# Substitutions in a minibinder against a Butyrivibrio PH domain-containing protein

The target is a PH domain-containing protein from Butyrivibrio, or possibly one domain of it.

Target sequence: MKCVMLNGEHLNNWIRNIDSIISSILTELNIDSTEKHICDKKIEYVLMKGEMAISISYTLDKAYDFMVVDANSEKIVYSNTEFGVEPLELSGLINRDMIKIRNEKPYK

Starting minibinder: QSPSARRRLRRARLLAMVLNIRRDFGGFGRQSPEEREAILEILRAQADPEDFEEAKAILFRLAQ

Predicted complex (target, then binder):
């Protein structure tokens, strides 16, 4: 997948580091089928859980976004955006957001 | 993974891309024609060339 505006050794190292972190937590969550897209200093992973599309992204500027879309209604049903996120925090945030969407149906 | 699962993931990624750009541009209400053109320019810059027409179709479907 290509949409990469900047290349350089630092950017490639950053991509490799972030990919390692996110792939590890997704594996621990038994998620082995994702689509990855890298564009404009952002790395994005998309996966499906039932009829929900889950998008997880992180930018070089340390912005984290977790977005859940109901593929049938085509609406965002959950999101969490965090700024100033260090790479070390990503596993915890992803795990916490994955748990939250399991619990976001209080009305059954 | 199966080819149908790959296509489903790709379509989900394009839907998420369009919705993310709309959210960043100002919300989830009806789009004005001016907003739609601005979103199209962003889509053209972010989507791979082979994905652009599908992403555009999603954008126009959501505008209805």
């Amino acid at each position: 997948m290509k949409c990469v505006m900047l290349n350089g050794e630092h950017l490639n190292n950053w991509i490799r580091n972030i990919d390692s972190i996110i792939s590890s937590i997704l594996t621990e969550l038994n998620i082995d089928s994702t689509e990855k897209h890298i564009c404009d200093k952002k790395i994005e992973y998309v996966l499906m859980k039932g009829e929900m599309a889950i998008s997880i992204s992180y930018t070089l500027d340390k912005a984290y976004d977790f977005m859940v879309v109901d593929a049938n209604s085509e609406k965002i049903v959950y999101s969490n955006t965090e700024f100033g996120v260090e790479p070390l925090e990503l596993s915890g945030l992803i795990n916490r957001d994955m748990i939250k969407i399991r619990n976001e149906k209080p009305y059954k | 993974q199966s080819p149908s699962a790959r296509r489903r993931l790709r379509r989900a990624r394009l839907l998420a891309m369009v919705l993310n750009i709309r959210r960043d541009f100002g919300g989830f209400g009806r789009q004005s024609p001016e907003e739609r053109e601005a979103i199209l320019e962003i889509l053209r810059a972010q989507a791979d060339p082979e994905d652009f027409e599908e992403a555009k179709a999603i954008l126009f479907r959501l505008a209805q």

All structures and outcomes here are computed rather than measured.

## p.Arg6Lys

What does p.Arg6Lys do in the binder's first helix? The predicted effect is neutral, so the starting design remains the incumbent. Arginine only grazes target Glu35 and lysine finds no lasting partner, suggesting little is at stake.

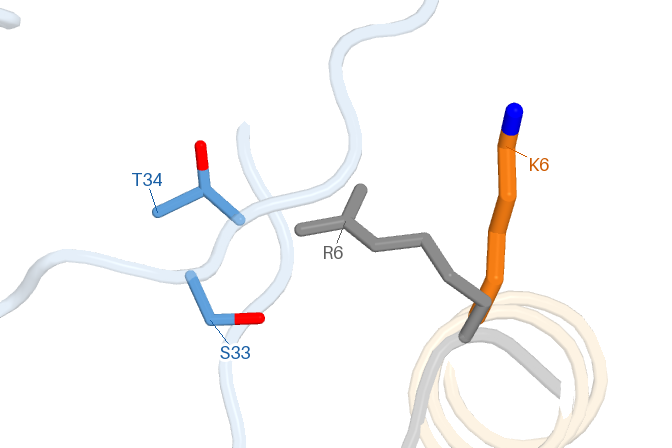
Close-up of p.Arg6Lys near target Ser33 and Thr34, with the old side chain gray, the new one orange and target residues blue. The close-ups each come from a single predicted structure, whose polar contacts are dashed; a bond that most other predictions lack is treated as absent in the text.

## p.Leu62Ile

How does p.Leu62Ile fare in the third helix? Predicted affinity is about the same, and the incumbent stays. Both isomers rest against target Glu74, so this contact seems to accept either shape.

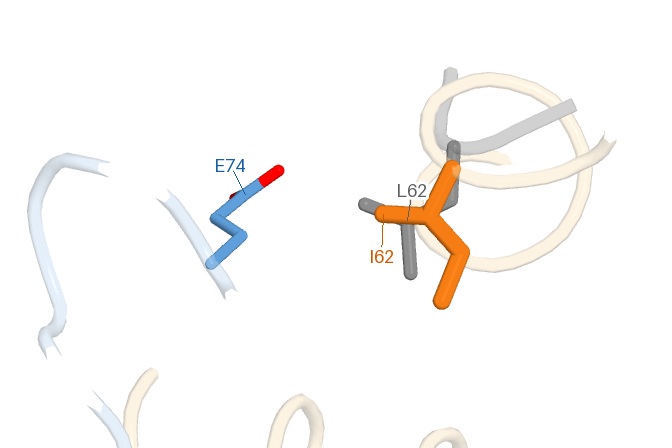
Position 62 with p.Leu62Ile, beside target Glu74.

## p.Arg23Tyr and p.Gln46Leu

What follows from p.Arg23Tyr in the first helix with p.Gln46Leu in the second? The predicted effect is strongly negative, and the pair is discarded. Binder Arg23 forms a salt bridge with target Asp65, while Gln46 skims target Cys3, His37 and Cys39. The variant cannot be placed reliably. Losing the charge pair is a plausible cause, but this trial cannot separate the substitutions.

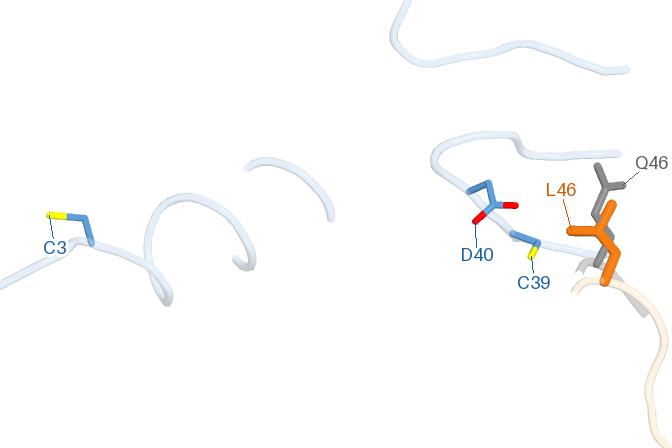
The p.Gln46Leu site with target Cys3, Cys39 and Asp40.

## p.Arg6His and p.Asp48Glu

How does p.Arg6His combine with the loop substitution p.Asp48Glu? Predicted affinity is lower, and neither is kept. Faint contacts disappear: binder Arg6 with target Glu35, and binder Asp48 with target Lys2, Cys3 and His37.

Elsewhere, binder Ala12 gains target Met48, but Arg10 loses its backbone hydrogen bond to target Glu35, and Arg13 and Leu19 stop packing against target His37 and Ile76, respectively. These indirect losses may explain the decline.

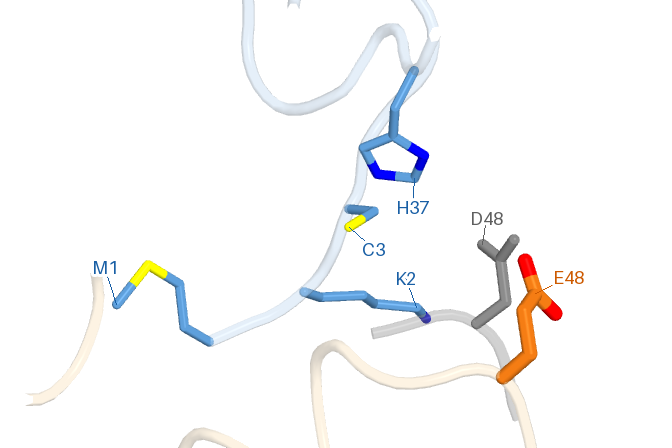
A view of p.Asp48Glu near target Met1, Lys2, Cys3 and His37.

## p.Leu15Phe

What happens with p.Leu15Phe in the first helix? Predicted affinity is far lower, so leucine stays. It nestles against target Val69 and Glu74, whereas the phenylalanine variant has no dependable pose. Both are hydrophobic, so the likely problem is shape, with a broad, rigid ring fitting poorly.

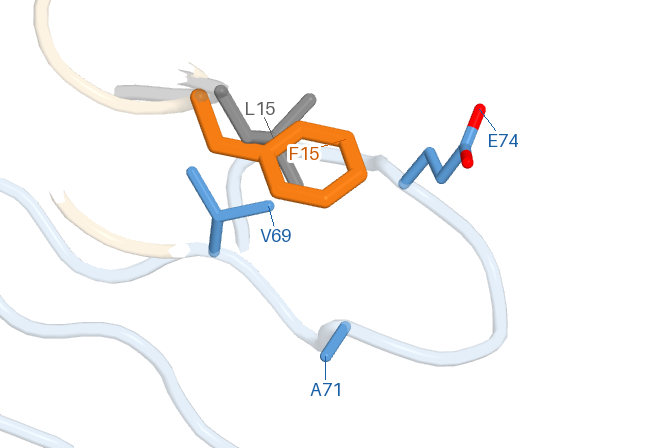
The p.Leu15Phe site with target Val69, Ala71 and Glu74.

## p.Arg8Ala and p.Asn20Lys

What comes of p.Arg8Ala and p.Asn20Lys, both in the first helix? The predicted effect is positive, and this variant becomes the incumbent. Alanine gives up Arg8's packing against target Met48, its hydrogen bond to the Gly50 backbone and its salt bridge with Glu51.

Binder Lys20 keeps asparagine's contact with target Met67, adding a salt bridge with Glu44 and a hydrogen bond to Ser55. Its longer reach and positive charge probably outweigh the losses, though it is not tested alone.

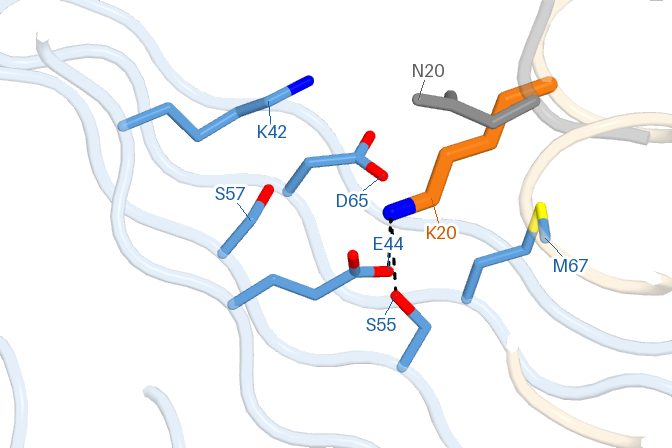
Close-up of p.Asn20Lys among target Lys42, Glu44, Ser55, Ser57, Asp65 and Met67.

## p.Arg6Leu and p.Arg10Gln

How does the first helix respond to p.Arg6Leu and p.Arg10Gln? Predicted affinity is lower, and both are dropped. Position 6 still brushes target Glu35, but the backbone hydrogen bond from position 10 to that residue fades to a light touch. Binder Arg13 loses its salt bridge with Glu35, and binder Asp48 its hydrogen bond to target His37. Removing two positive charges may loosen the hold on this acidic spot.

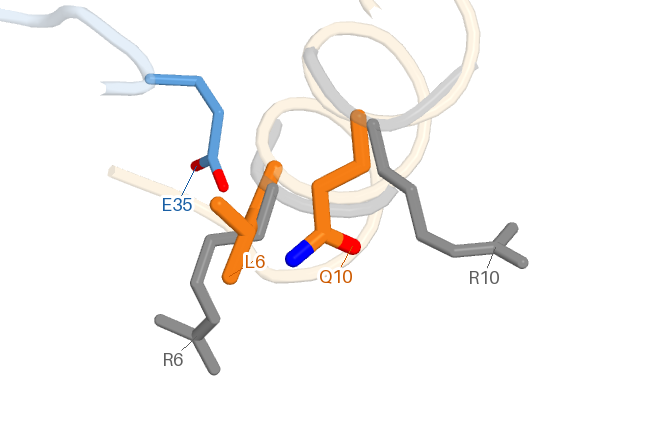
Both p.Arg10Gln and p.Arg6Leu, shown with target Glu35.

## p.Leu19Lys

What does p.Leu19Lys do midway along the first helix? The predicted effect is strongly negative, leaving the incumbent in place. Leucine lies against target Val69 and Ile76, and with lysine no reliable pose emerges. A charged tip is probably costly against these nonpolar side chains.

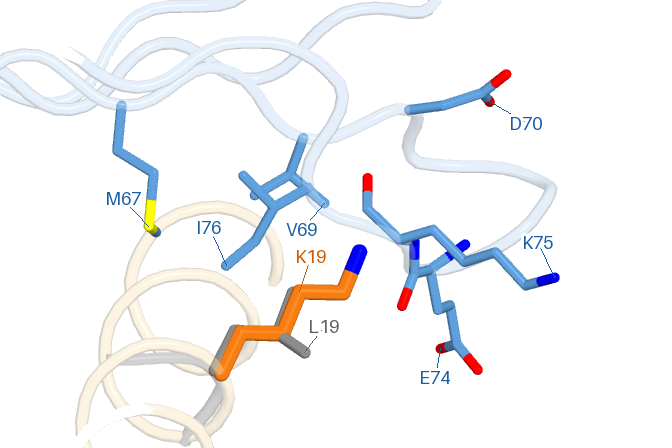
The p.Leu19Lys variant laid onto the earlier design's pose, near target Met67, Val69, Glu74, Lys75 and Ile76.

## p.Leu19His

What does p.Leu19His do at the same site? Predicted affinity is higher, making this the incumbent. Histidine keeps target Val69 and Ile76, adds Met67 and Lys75, and hydrogen-bonds to the Glu74 backbone. Its compact, often uncharged ring seems able to pack and satisfy a polar group at once.

Binder Arg11 also gains a hydrogen bond to the target's Ala71 backbone, and Ala12 settles against target Met48 and Ala53, while some contacts with target Glu35 and His37 lapse.

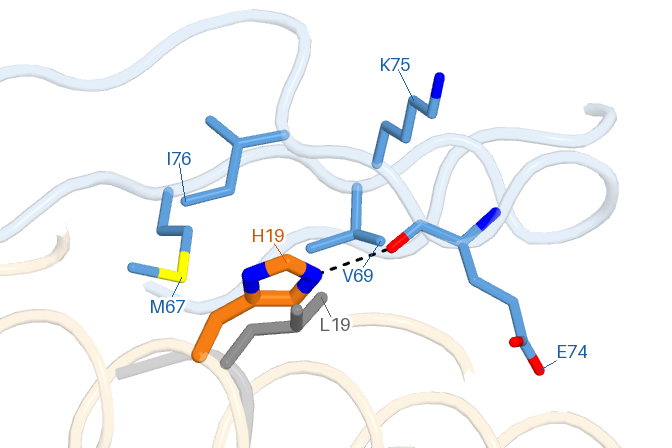
Close-up of p.Leu19His with target Met67, Val69, Glu74, Lys75 and Ile76.

## p.Leu15Glu and p.Ile58Phe

How does p.Leu15Glu fare with p.Ile58Phe in the third helix? Predicted affinity is much lower, and the pair is set aside. Binder Leu15 sits against target Val69, Ala71 and Glu74, which Ile58 only just reaches. The variant's placement is uncertain. Glutamate would bring negative charge to a largely nonpolar patch beside another glutamate, a likely penalty, although phenylalanine may contribute.

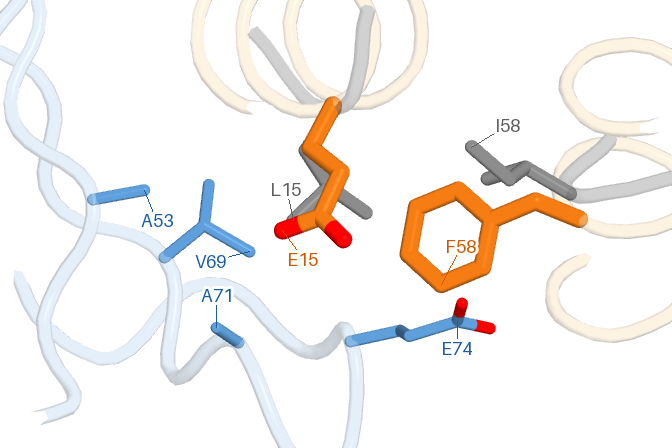
The variant with p.Leu15Glu and p.Ile58Phe laid onto the earlier design's pose, near target Ala53, Val69, Ala71 and Glu74.

## p.Leu9Phe and p.Ala16Arg

What results from p.Leu9Phe and p.Ala16Arg in the first helix? The predicted effect is strongly negative, so neither is carried forward. Binder Phe9 keeps leucine's contacts with target Thr34, Glu35 and Leu47 and adds Ser33. Where Ala16 scarcely meets the target, arginine presses against Val46 and Ser55 and forms a salt bridge with Glu44.

However, binder Lys20 loses target Ser55 and Met67, and Arg13 loses target Val46. Arginine may crowd its neighbors, but the contacts do not fully explain so large a fall.

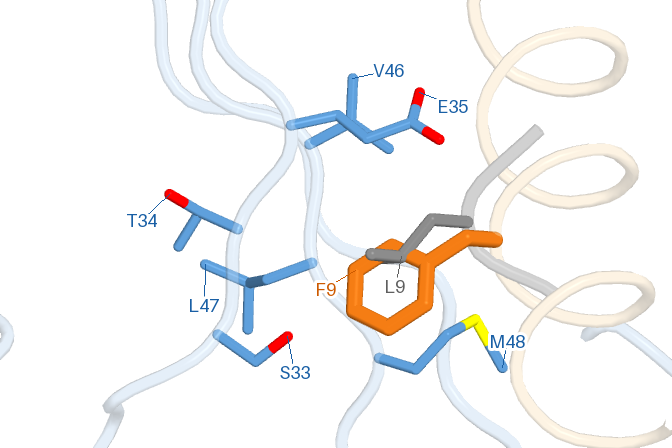
The p.Leu9Phe site with target Ser33, Thr34, Glu35, Val46, Leu47 and Met48.

## p.Ala8Arg and p.Ala16Ile

What about p.Ala8Arg together with p.Ala16Ile? Predicted affinity is higher, and both enter the incumbent. Binder Arg8 restores its contacts with target Met48, Gly50 and Glu51. Ile16 packs against target Ala53, Ser55, Met67 and Val69, apparently filling a mostly nonpolar space that alanine leaves open. Binder Lys20 also gains a salt bridge with target Asp65. Either substitution, or both, could supply the improvement.

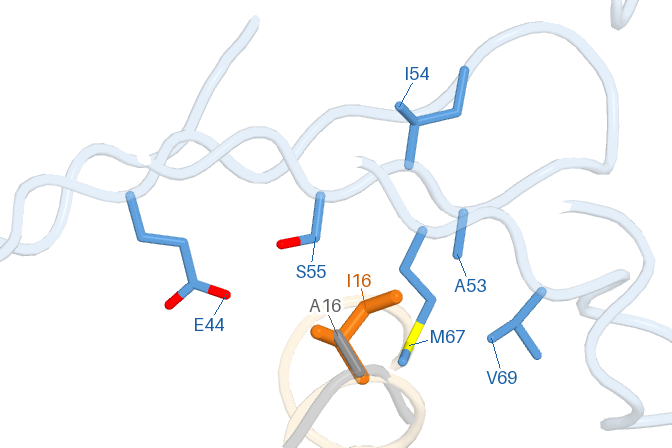
Close-up of p.Ala16Ile among target Glu44, Ala53, Ile54, Ser55, Met67 and Val69.

## p.Arg7Glu and p.Glu53Arg

What do the charge reversals p.Arg7Glu in the first helix and p.Glu53Arg in the third do? The predicted effect is neutral, and the incumbent stands. Neither binder position holds a lasting target contact before or after, which probably explains the tolerance, despite a few shifted contacts elsewhere.

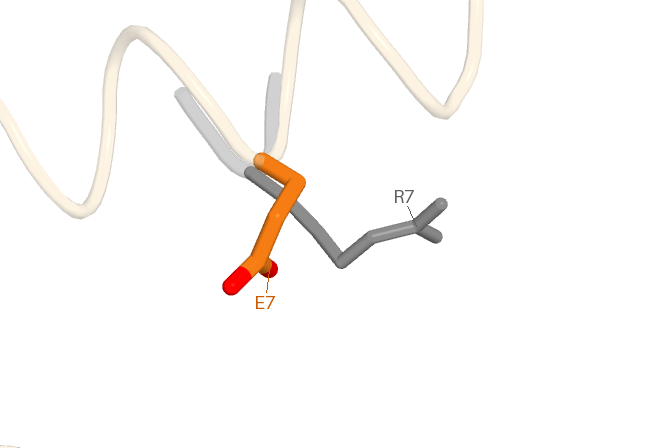
The p.Arg7Glu site, with no target residue close enough to draw.

## p.Phe28Gln and p.Glu53Arg

How does p.Glu53Arg fare alongside the loop substitution p.Phe28Gln? Predicted affinity is essentially unchanged, so neither is adopted. Binder Phe28 touches target Ile76 in the starting design but has no steady partner in the incumbent. Neither new side chain finds one, so the interface appears not to depend on these positions.

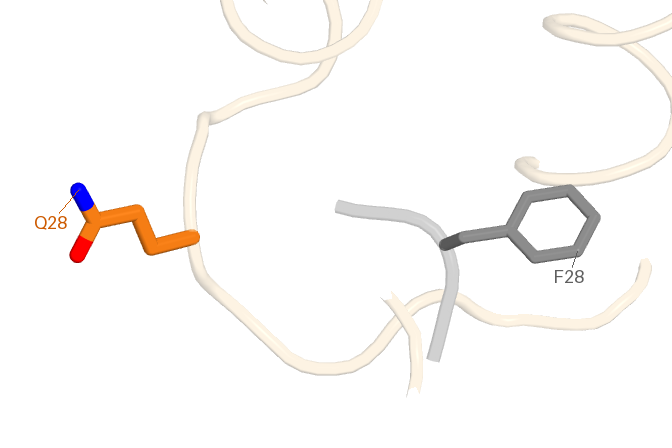
The p.Phe28Gln site, with the old binder laid onto the new pose and no target residue close enough to draw.

## p.Arg8Ala and p.His19Arg

What follows from pairing p.Arg8Ala with p.His19Arg? The predicted effect is strongly negative, and the incumbent is retained. Binder Ala8 loses the bonds to target Gly50 and Glu51 and only grazes Met48. Arg19 keeps target Val69, Ile76 and the hydrogen bond to the Glu74 backbone, but loses Met67. Given the lysine result, a long, charged side chain probably suits position 19 poorly, though losing Arg8 may share the blame.

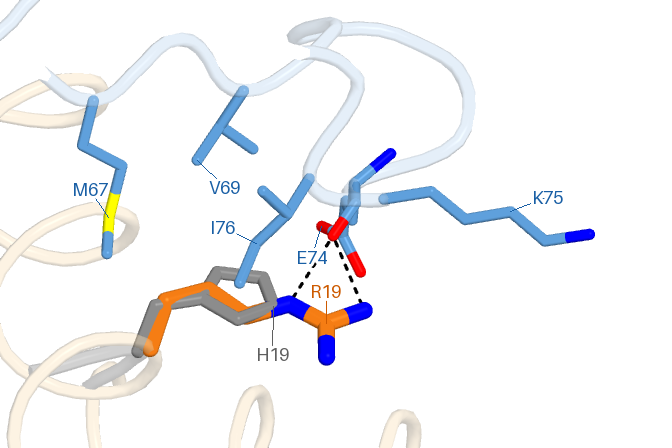
Close-up of p.His19Arg with target Met67, Val69, Glu74, Lys75 and Ile76.

## p.Arg10Glu and p.Leu15Ile

What do p.Arg10Glu and p.Leu15Ile do together? Predicted affinity is lower, and both are discarded. Binder position 10 still skims target Glu35, now with a like charge. Ile15 keeps target Val69 and Glu74 but loses Ala71. Binder Arg8 and Ala12 also slip off target Met48, and Ala12 off Ala53. Charge repulsion, altered branching or both may shift the helix.

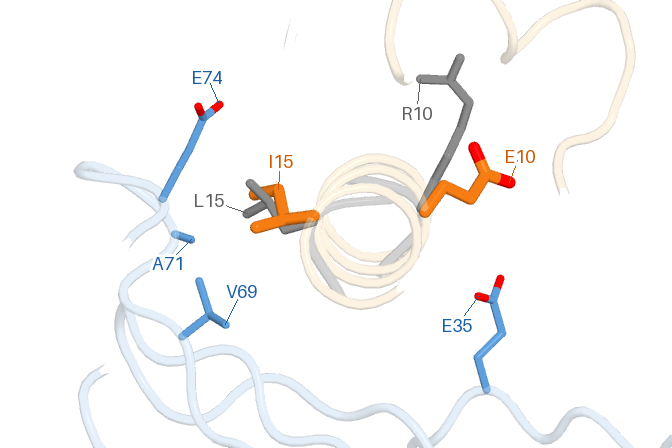
Both p.Leu15Ile and p.Arg10Glu, shown with target Glu35, Val69, Ala71 and Glu74.

## The resulting design

The best design overall is the incumbent formed by p.Ala8Arg and p.Ala16Ile. Relative to the start, it carries p.Ala16Ile, p.Leu19His and p.Asn20Lys, with Arg8 restored. Its predicted affinity is far higher, and its interface is modelled with confidence.

Final sequence: QSPSARRRLRRARLLIMVHKIRRDFGGFGRQSPEEREAILEILRAQADPEDFEEAKAILFRLAQ

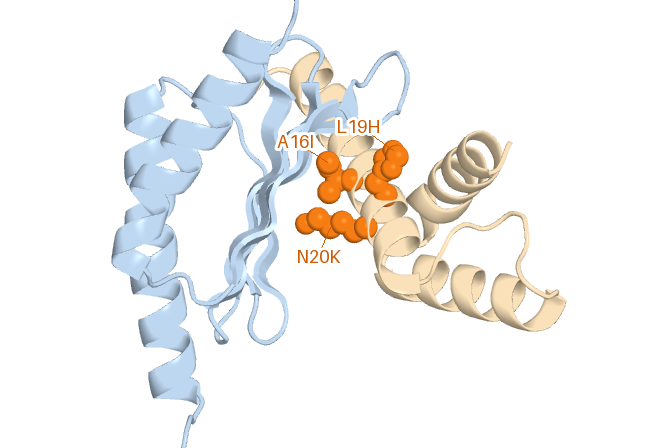
The whole final complex, with the target pale blue, the binder pale orange and side chains that differ from the start as orange spheres.

## What this target wants

The predictions favor a first helix that lays closely fitting side chains across the target's strands and neighboring loop. Binder Leu9 meets target Leu47, Ala12 meets Met48 and Ala53, and Leu15, Ile16 and His19 surround Val69. Position 15 does best with leucine and position 16 with isoleucine, the latter tested only in a pair. Position 19 prefers histidine, which combines packing with a hydrogen bond to the target's backbone.

Around this core, the predictions favor positive binder residues facing target acids: Arg8 with Glu51, Arg11 and Arg61 with Glu74, Arg13 with Glu35, Lys20 with Glu44 and Asp65, and Arg23 with Asp65. Binder positions 7, 28, 53 and 62 tolerate the substitutions tried.

The clearest things to avoid are phenylalanine at binder position 15 and lysine at 19. Paired trials also caution against charged side chains at 15, 16 or 19, and against replacing Arg10 or Arg23.